# Substitutions in a minibinder against Cys-tRNA(Pro)/Cys-tRNA(Cys) deacylase

The target is this deacylase from Pseudoalteromonas: MTPAIQLLNKHKISFEVLKFEHDPGITEFAHEATQALALEPHKVFKTLVISVDGRLSVAVTPATQMVDLKAFAKSCKGKKAQLATQQQAENATGYQLGGISPFAHKKRLPVILHNSALNYDTIYVSGGRRGLELALSPTALKTLCLAQVADF

The starting design is a 66-residue minibinder: SRAAQRQLVREIQRAFQKLSPSQQERVRRRFGGLAERAVRGEELRHDRRRREQLQDMLNFIRDGLM

Modelled complex:
Amino acid sequence: MTPAIQLLNKHKISFEVLKFEHDPGITEFAHEATQALALEPHKVFKTLVISVDGRLSVAVTPATQMVDLKAFAKSCKGKKAQLATQQQAENATGYQLGGISPFAHKKRLPVILHNSALNYDTIYVSGGRRGLELALSPTALKTLCLAQVADF
Amino acid sequence: SRAAQRQLVREIQRAFQKLSPSQQERVRRRFGGLAERAVRGEELRHDRRRREQLQDMLNFIRDGLM
């Protein structure tokens, strides 16, 4: 039971928990999840912590591609974006890298959802630890996280 | 500054060590000789273009680690 799952249960969000045994030798976390659970790759979304003009924000973005940092900065009405350090991401969210969920962060961070998520009835995101994925509606994610939707 | 560029290289080296071999190969494929020189700590020209390339590499590595 993770903070993310507790939050989803508290708000009575419909979701499915998918588990697999994480190989500690693997650092391609989203790819491992996709393969282990036989997921459609375009429905798998990673959660990135991004610094925009020195302030942390969160991108929920397709795991199949690198985030467009210039477009992300523009979506935040900022100028310069860079990926957060491991320390920054883990301290702000309360999760470990490879298991960062978009839900129940320790600090309230702006969340921006990549618009491609809305092409699907169901997407997959981390449940808050390695080897734990959640299947749920992207509109539920948008609503619960108060996420802005953008093309980045 | 020269100090800022050296800090970027150190951050790249630290983050690169956390990557799987296949992720490391993707970095080398994307950034070519710059990746090899940065990882090995070889002297790099100090200028704005080089610093931007190193920042792009660091972002690519960090994206792969999340």

The binder's fourth helix lies against a mostly hydrophobic target surface that includes M66, L69 and L83, with charged K46 and accessible backbone groups alongside. The binder's last residue reaches target L48 and V49, while binder residues 20 to 26 make polar contacts with the target loop carrying T27 and E28. Note that both chains start out with a methionine at position 66.

None of these binders has been made or assayed; the structures and outcomes are all computed.

## Trial 1: S20T

Compared with the starting design, S20T is predicted to reduce affinity sharply. Binder S20 sits in a loop, hydrogen bonding to target E28 and, through its backbone, to T27. Threonine keeps the hydroxyl but adds a methyl that may crowd this turn. That is only a guess, since the variant cannot be placed reliably on the target.

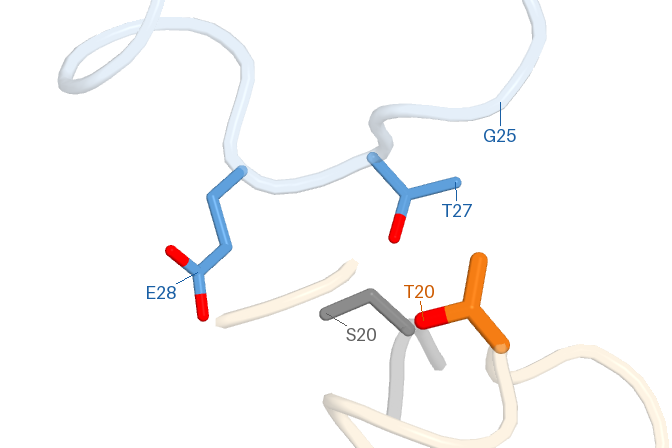
S20T, with the old side chain in gray, the new one in orange and target G25, T27 and E28 in blue. In every panel, a dashed line is a polar contact in that particular model; the text goes by what most predictions agree on, which may be fewer bonds.

## Trial 2: S22R/D63E

S22R/D63E is modelled as affinity-enhancing and becomes the current lead. On helix 4, binder D63 forms a salt bridge with target K46, touches target M66 and hydrogen bonds to the V67 backbone. Glutamate, a methylene longer, keeps all this and also reaches target L48 and L83. On helix 2, R22 only grazes target E28, where serine made a hydrogen bond. The contacts suggest E63 as the source of the gain, but this trial cannot separate the substitutions.

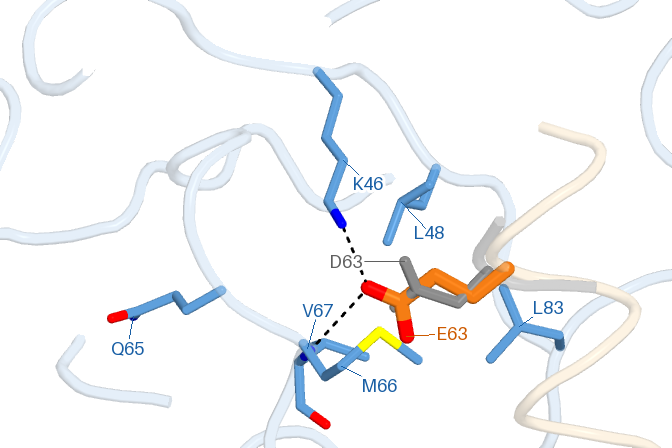
D63E among target K46, L48, M66, V67 and L83.

## Trial 3: M66F

M66F seems to help predicted binding a great deal and is carried forward. The binder's terminal methionine rests against target L48, V49, L83 and L97. Phenylalanine keeps those neighbors and adds A89 and I100, although a backbone hydrogen bond to target G98 disappears. The broad, rigid ring probably fills this hydrophobic pocket well enough to outweigh that loss.

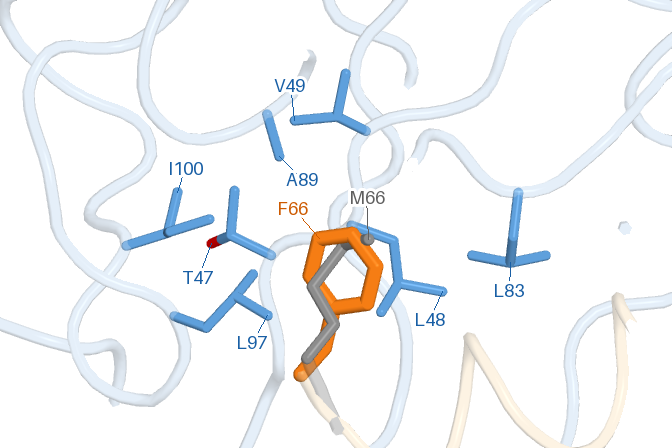
Binder M66F with target L48, V49, L83, A89, L97 and I100.

## Trial 4: N59H

Relative to the current lead, N59H is expected to weaken binding greatly. Binder N59, on helix 4, leans on target L69 and hydrogen bonds to the L83 backbone. A histidine ring may be unable to match the small amide's geometry, though there is no trustworthy pose in which to check.

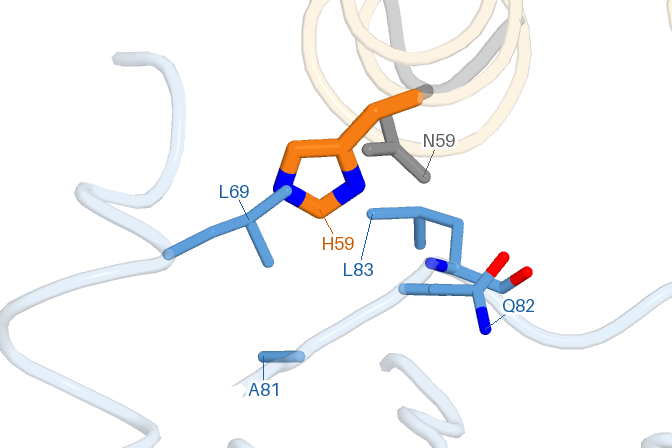
N59H laid onto the earlier design's pose, near target L69, A81, Q82 and L83.

## Trial 5: S20Y/F66I

The prediction for S20Y/F66I is strongly affinity-lowering. The binder adopts a different pose: Y20 leaves serine's hydrogen bond to target T27 behind and lies against P41, A63 and T64. Binder I66 merely brushes target L48, L97 and nearby residues, where phenylalanine was well seated. Either a bulky loop residue or a smaller, branched pocket residue could cause the rearrangement.

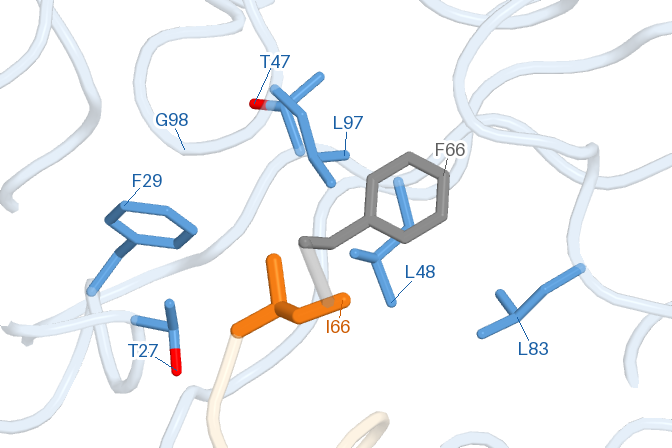
F66I with target T27, F29, L48, L83 and L97.

## Trial 6: N59R

N59R appears to hurt computed binding badly. Again, replacing the asparagine that contacts target L69 and the L83 backbone leaves no dependable pose. Together with N59H, this suggests little tolerance for larger side chains at binder position 59.

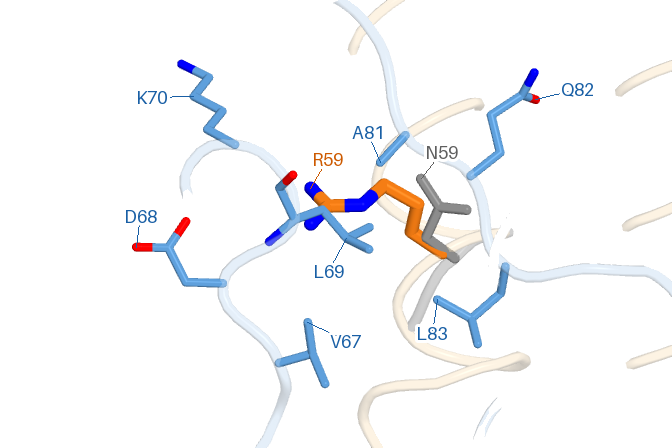
N59R superimposed on the earlier design's pose, beside target V67, D68, L69, K70 and L83.

## Trial 7: N59Q/R62E

N59Q/R62E is predicted to fall far below the current lead in affinity. Q59 still touches target L69, but its hydrogen bond moves from the L83 backbone to that of V67. One helical turn along, binder R62 also bonds to the target L83 backbone and lies against L83 and T85, whereas E62 hardly reaches L83. Polar contacts to target T27, E28 and Q86 drop out too. Releasing the L83 backbone is a plausible cause, though neither substitution is isolated.

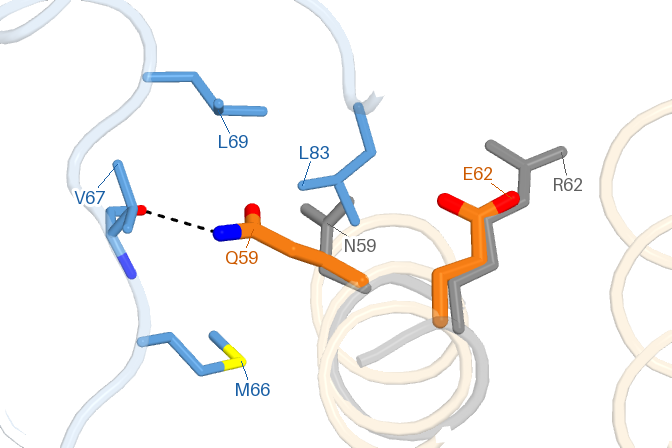
N59Q/R62E, with the old binder laid onto the new pose, near target M66, V67, L69 and L83.

## Trial 8: G64L

G64L is computed to be affinity-enhancing and joins the current lead. Glycine, near the end of helix 4, makes only glancing contact with target T27. Leucine settles against target M66, while binder R26 loses its salt bridge to target E28. The added hydrophobic contact probably helps, as may leucine's greater preference for a helix.

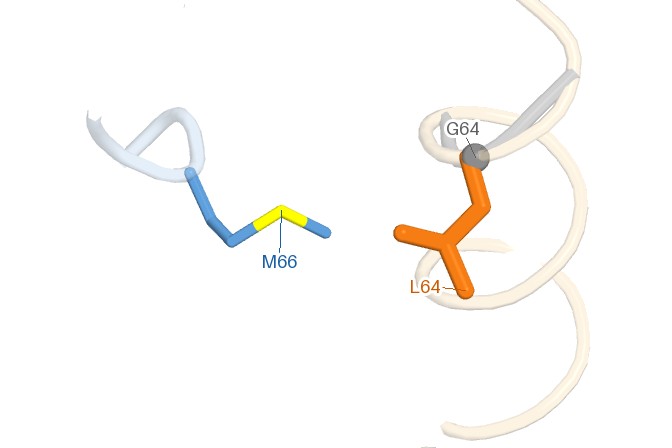
G64L beside target M66.

## Trial 9: R26E/R62Y

R26E/R62Y looks very damaging to predicted binding. On helix 2, R26 only skims target M66, and E26 finds no lasting partner. Y62 covers target L83, A84 and T85 but lacks arginine's hydrogen bond to the L83 backbone. Neighboring contacts shift: some form, but binder E63, L64 and F66 lose target L48, M66 and V49, respectively. The ring may unseat helix 4, although the charge reversal at position 26 could also contribute.

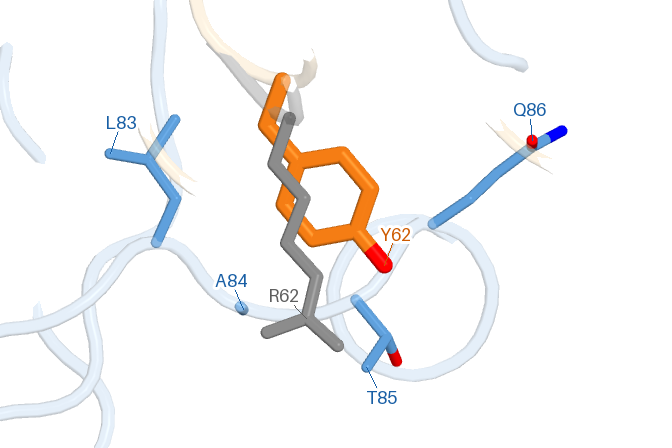
R62Y alongside target L83, A84, T85 and Q86.

## Trial 10: E63F

Against the current lead, E63F is expected to cut affinity steeply. Phenylalanine still contacts target L48, M66 and V67, but it cannot form glutamate's salt bridge to K46 or its hydrogen bond to the V67 backbone. Binder F66 also loses target V49 and L83. Hydrophobic bulk apparently cannot replace the carboxylate here.

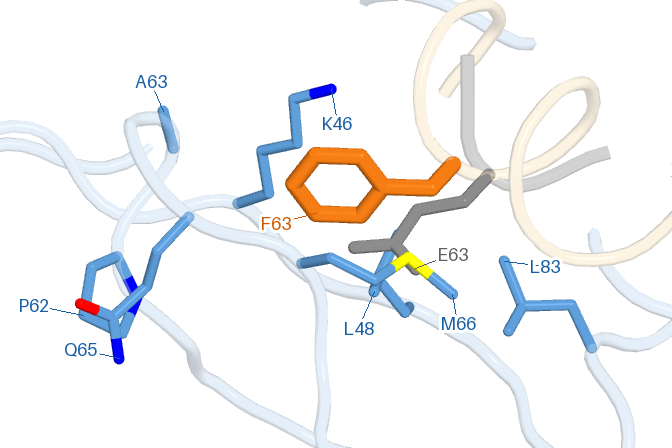
E63F with target K46, L48, Q65, M66 and L83.

## Trial 11: L64R

L64R is modelled as affinity-lowering. Arginine gives up leucine's packing against target M66 and only grazes T27. Binder S20 also loses its hydrogen bond to target E28, and E63 its packing against target V67. This supports the idea that nonpolar contact matters at position 64, since arginine is also comfortable in a helix.

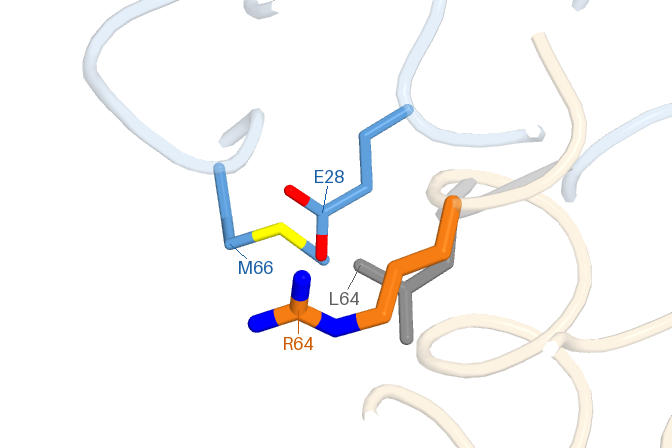
L64R near target E28 and M66.

## Trial 12: R22S

R22S seems to make little difference to predicted binding, and the current lead keeps R22. In that design the arginine forms a salt bridge with target E28, which the restored serine scarcely contacts. The bridge therefore appears dispensable, and this reversion points to D63E as the useful part of trial 2.

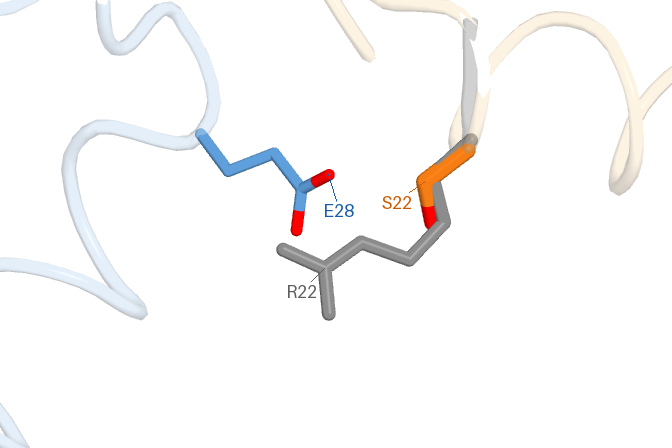
R22S next to target E28.

## Trial 13: R62A

R62A is predicted to bind less tightly than the current lead. Alanine still touches target L83 but loses the hydrogen bond to its backbone and the packing against T85. With no other contacts changing, the loss probably reflects the value of arginine's long chain and hydrogen-bonding tip.

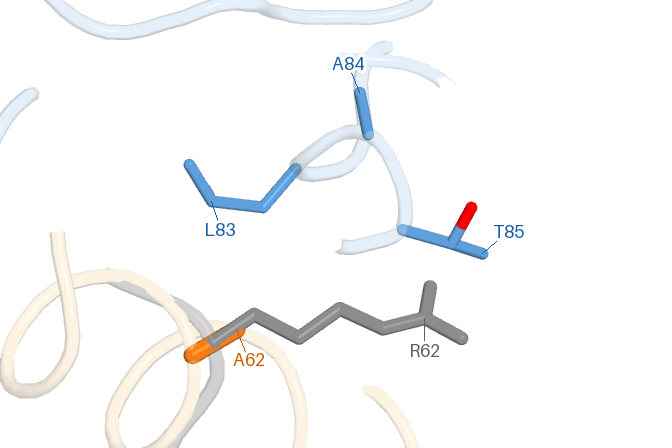
R62A with target L83, A84 and T85.

## Trial 14: F66L

F66L is computed to be strongly affinity-lowering. Leucine retains target L48 and L97 but loses V49, L83, A89 and I100. Binder R62 also loses its hydrogen bond to target L83, and E63 its packing there. Being hydrophobic is apparently not enough: the pocket seems to need the ring's size and shape.

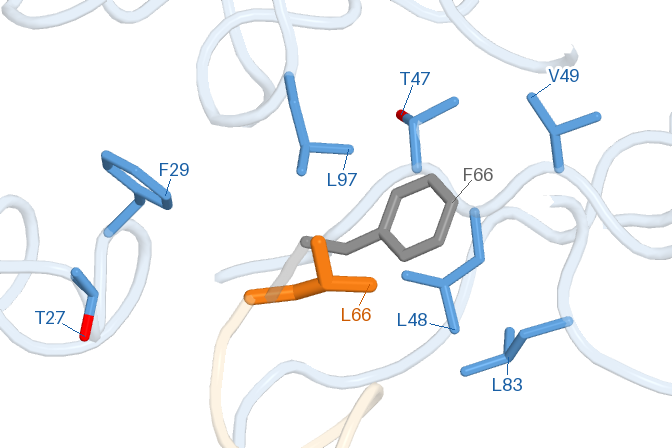
F66L among target F29, L48, V49, L83 and L97.

## Trial 15: L65K

L65K seems to hurt modelled binding. At the end of helix 4, leucine only brushes target F29 and L97, and lysine's contacts are similarly faint. Binder K18 loses its hydrogen bond to target Q86, but the local contacts do not explain the result.

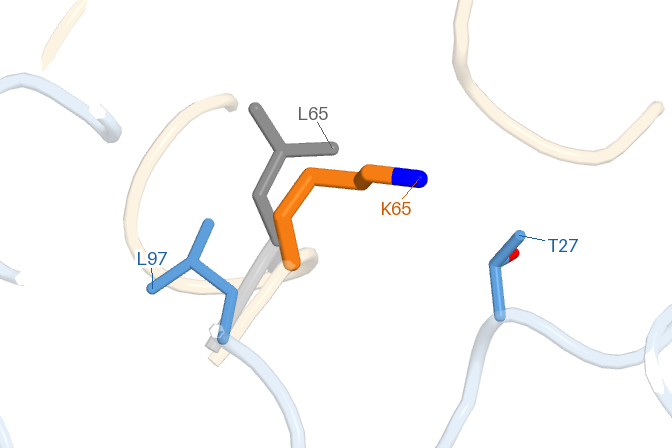
L65K near target T27 and L97.

## Trial 16: E63Y

Compared with the current lead, E63Y is expected to reduce affinity greatly. Tyrosine contacts target K46, L48 and M66 and hydrogen bonds to the Q65 backbone, but the K46 salt bridge and V67 hydrogen bond are gone. Binder F60 and L64 both come away from target M66. As with E63F, a large neutral ring seems to sacrifice charge pairing and disturb nearby packing.

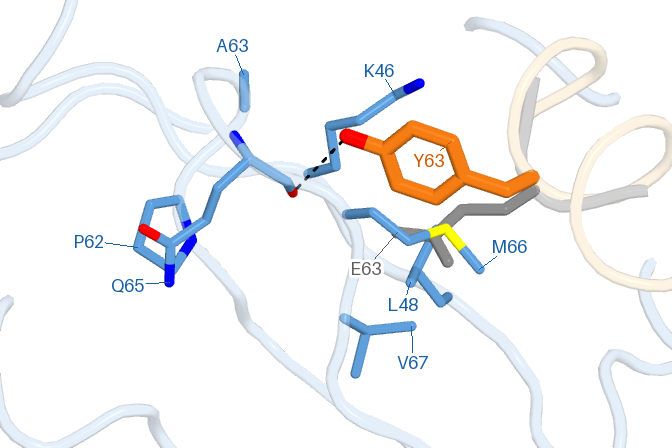
E63Y with target K46, L48, Q65, M66 and V67.

## Trial 17: R62L

The prediction for R62L is affinity-lowering. Like alanine, leucine touches target L83 without bonding to its backbone or packing against T85. Binder E63 also loses its salt bridge, while L64 and F66 lose target M66 and V49, respectively. A larger nonpolar group apparently does not restore what arginine supplies.

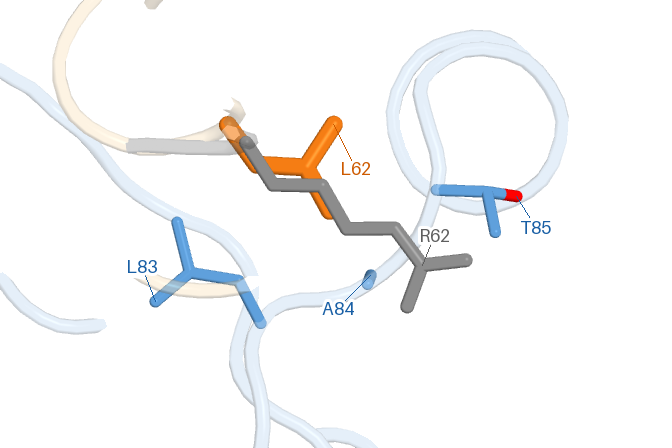
R62L beside target L83, A84 and T85.

## The resulting design

The best design overall carries S22R/D63E/G64L/M66F and is predicted to bind far better than the start.

Its sequence is: SRAAQRQLVREIQRAFQKLSPRQQERVRRRFGGLAERAVRGEELRHDRRRREQLQDMLNFIRELLF

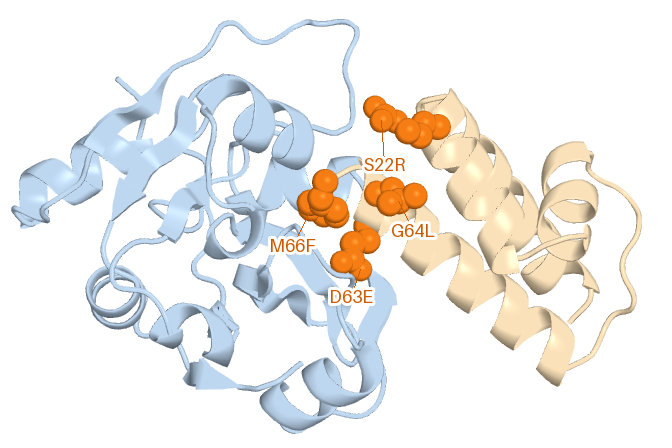
The whole final complex, with the target in pale blue, the binder in pale orange and the S22R/D63E/G64L/M66F side chains as orange spheres.

## What this target wants from a binder

The predictions favor an interface carried by helix 4 and the terminal residue. At binder position 66, they prefer phenylalanine to methionine or leucine in the pocket formed by target L48, V49, L83, A89, L97 and I100. At 63 they favor glutamate, which pairs with target K46, bonds to the V67 backbone and reaches the hydrophobic surface nearby. At 64 they favor a nonpolar side chain such as leucine against target M66.

Binder N59 and R62 are worth keeping, probably because their compact amide and long, basic side chain both hydrogen bond to the target L83 backbone. S20 and L65 also fare better than the replacements tried, for less certain reasons, while position 22 accepts serine or arginine.

The changes to avoid, according to these predictions, are aromatic rings at 63, larger residues at 59, smaller aliphatic ones at 66, nonpolar replacements at 62, positive charges at 64 or 65, and even a little extra bulk at 20.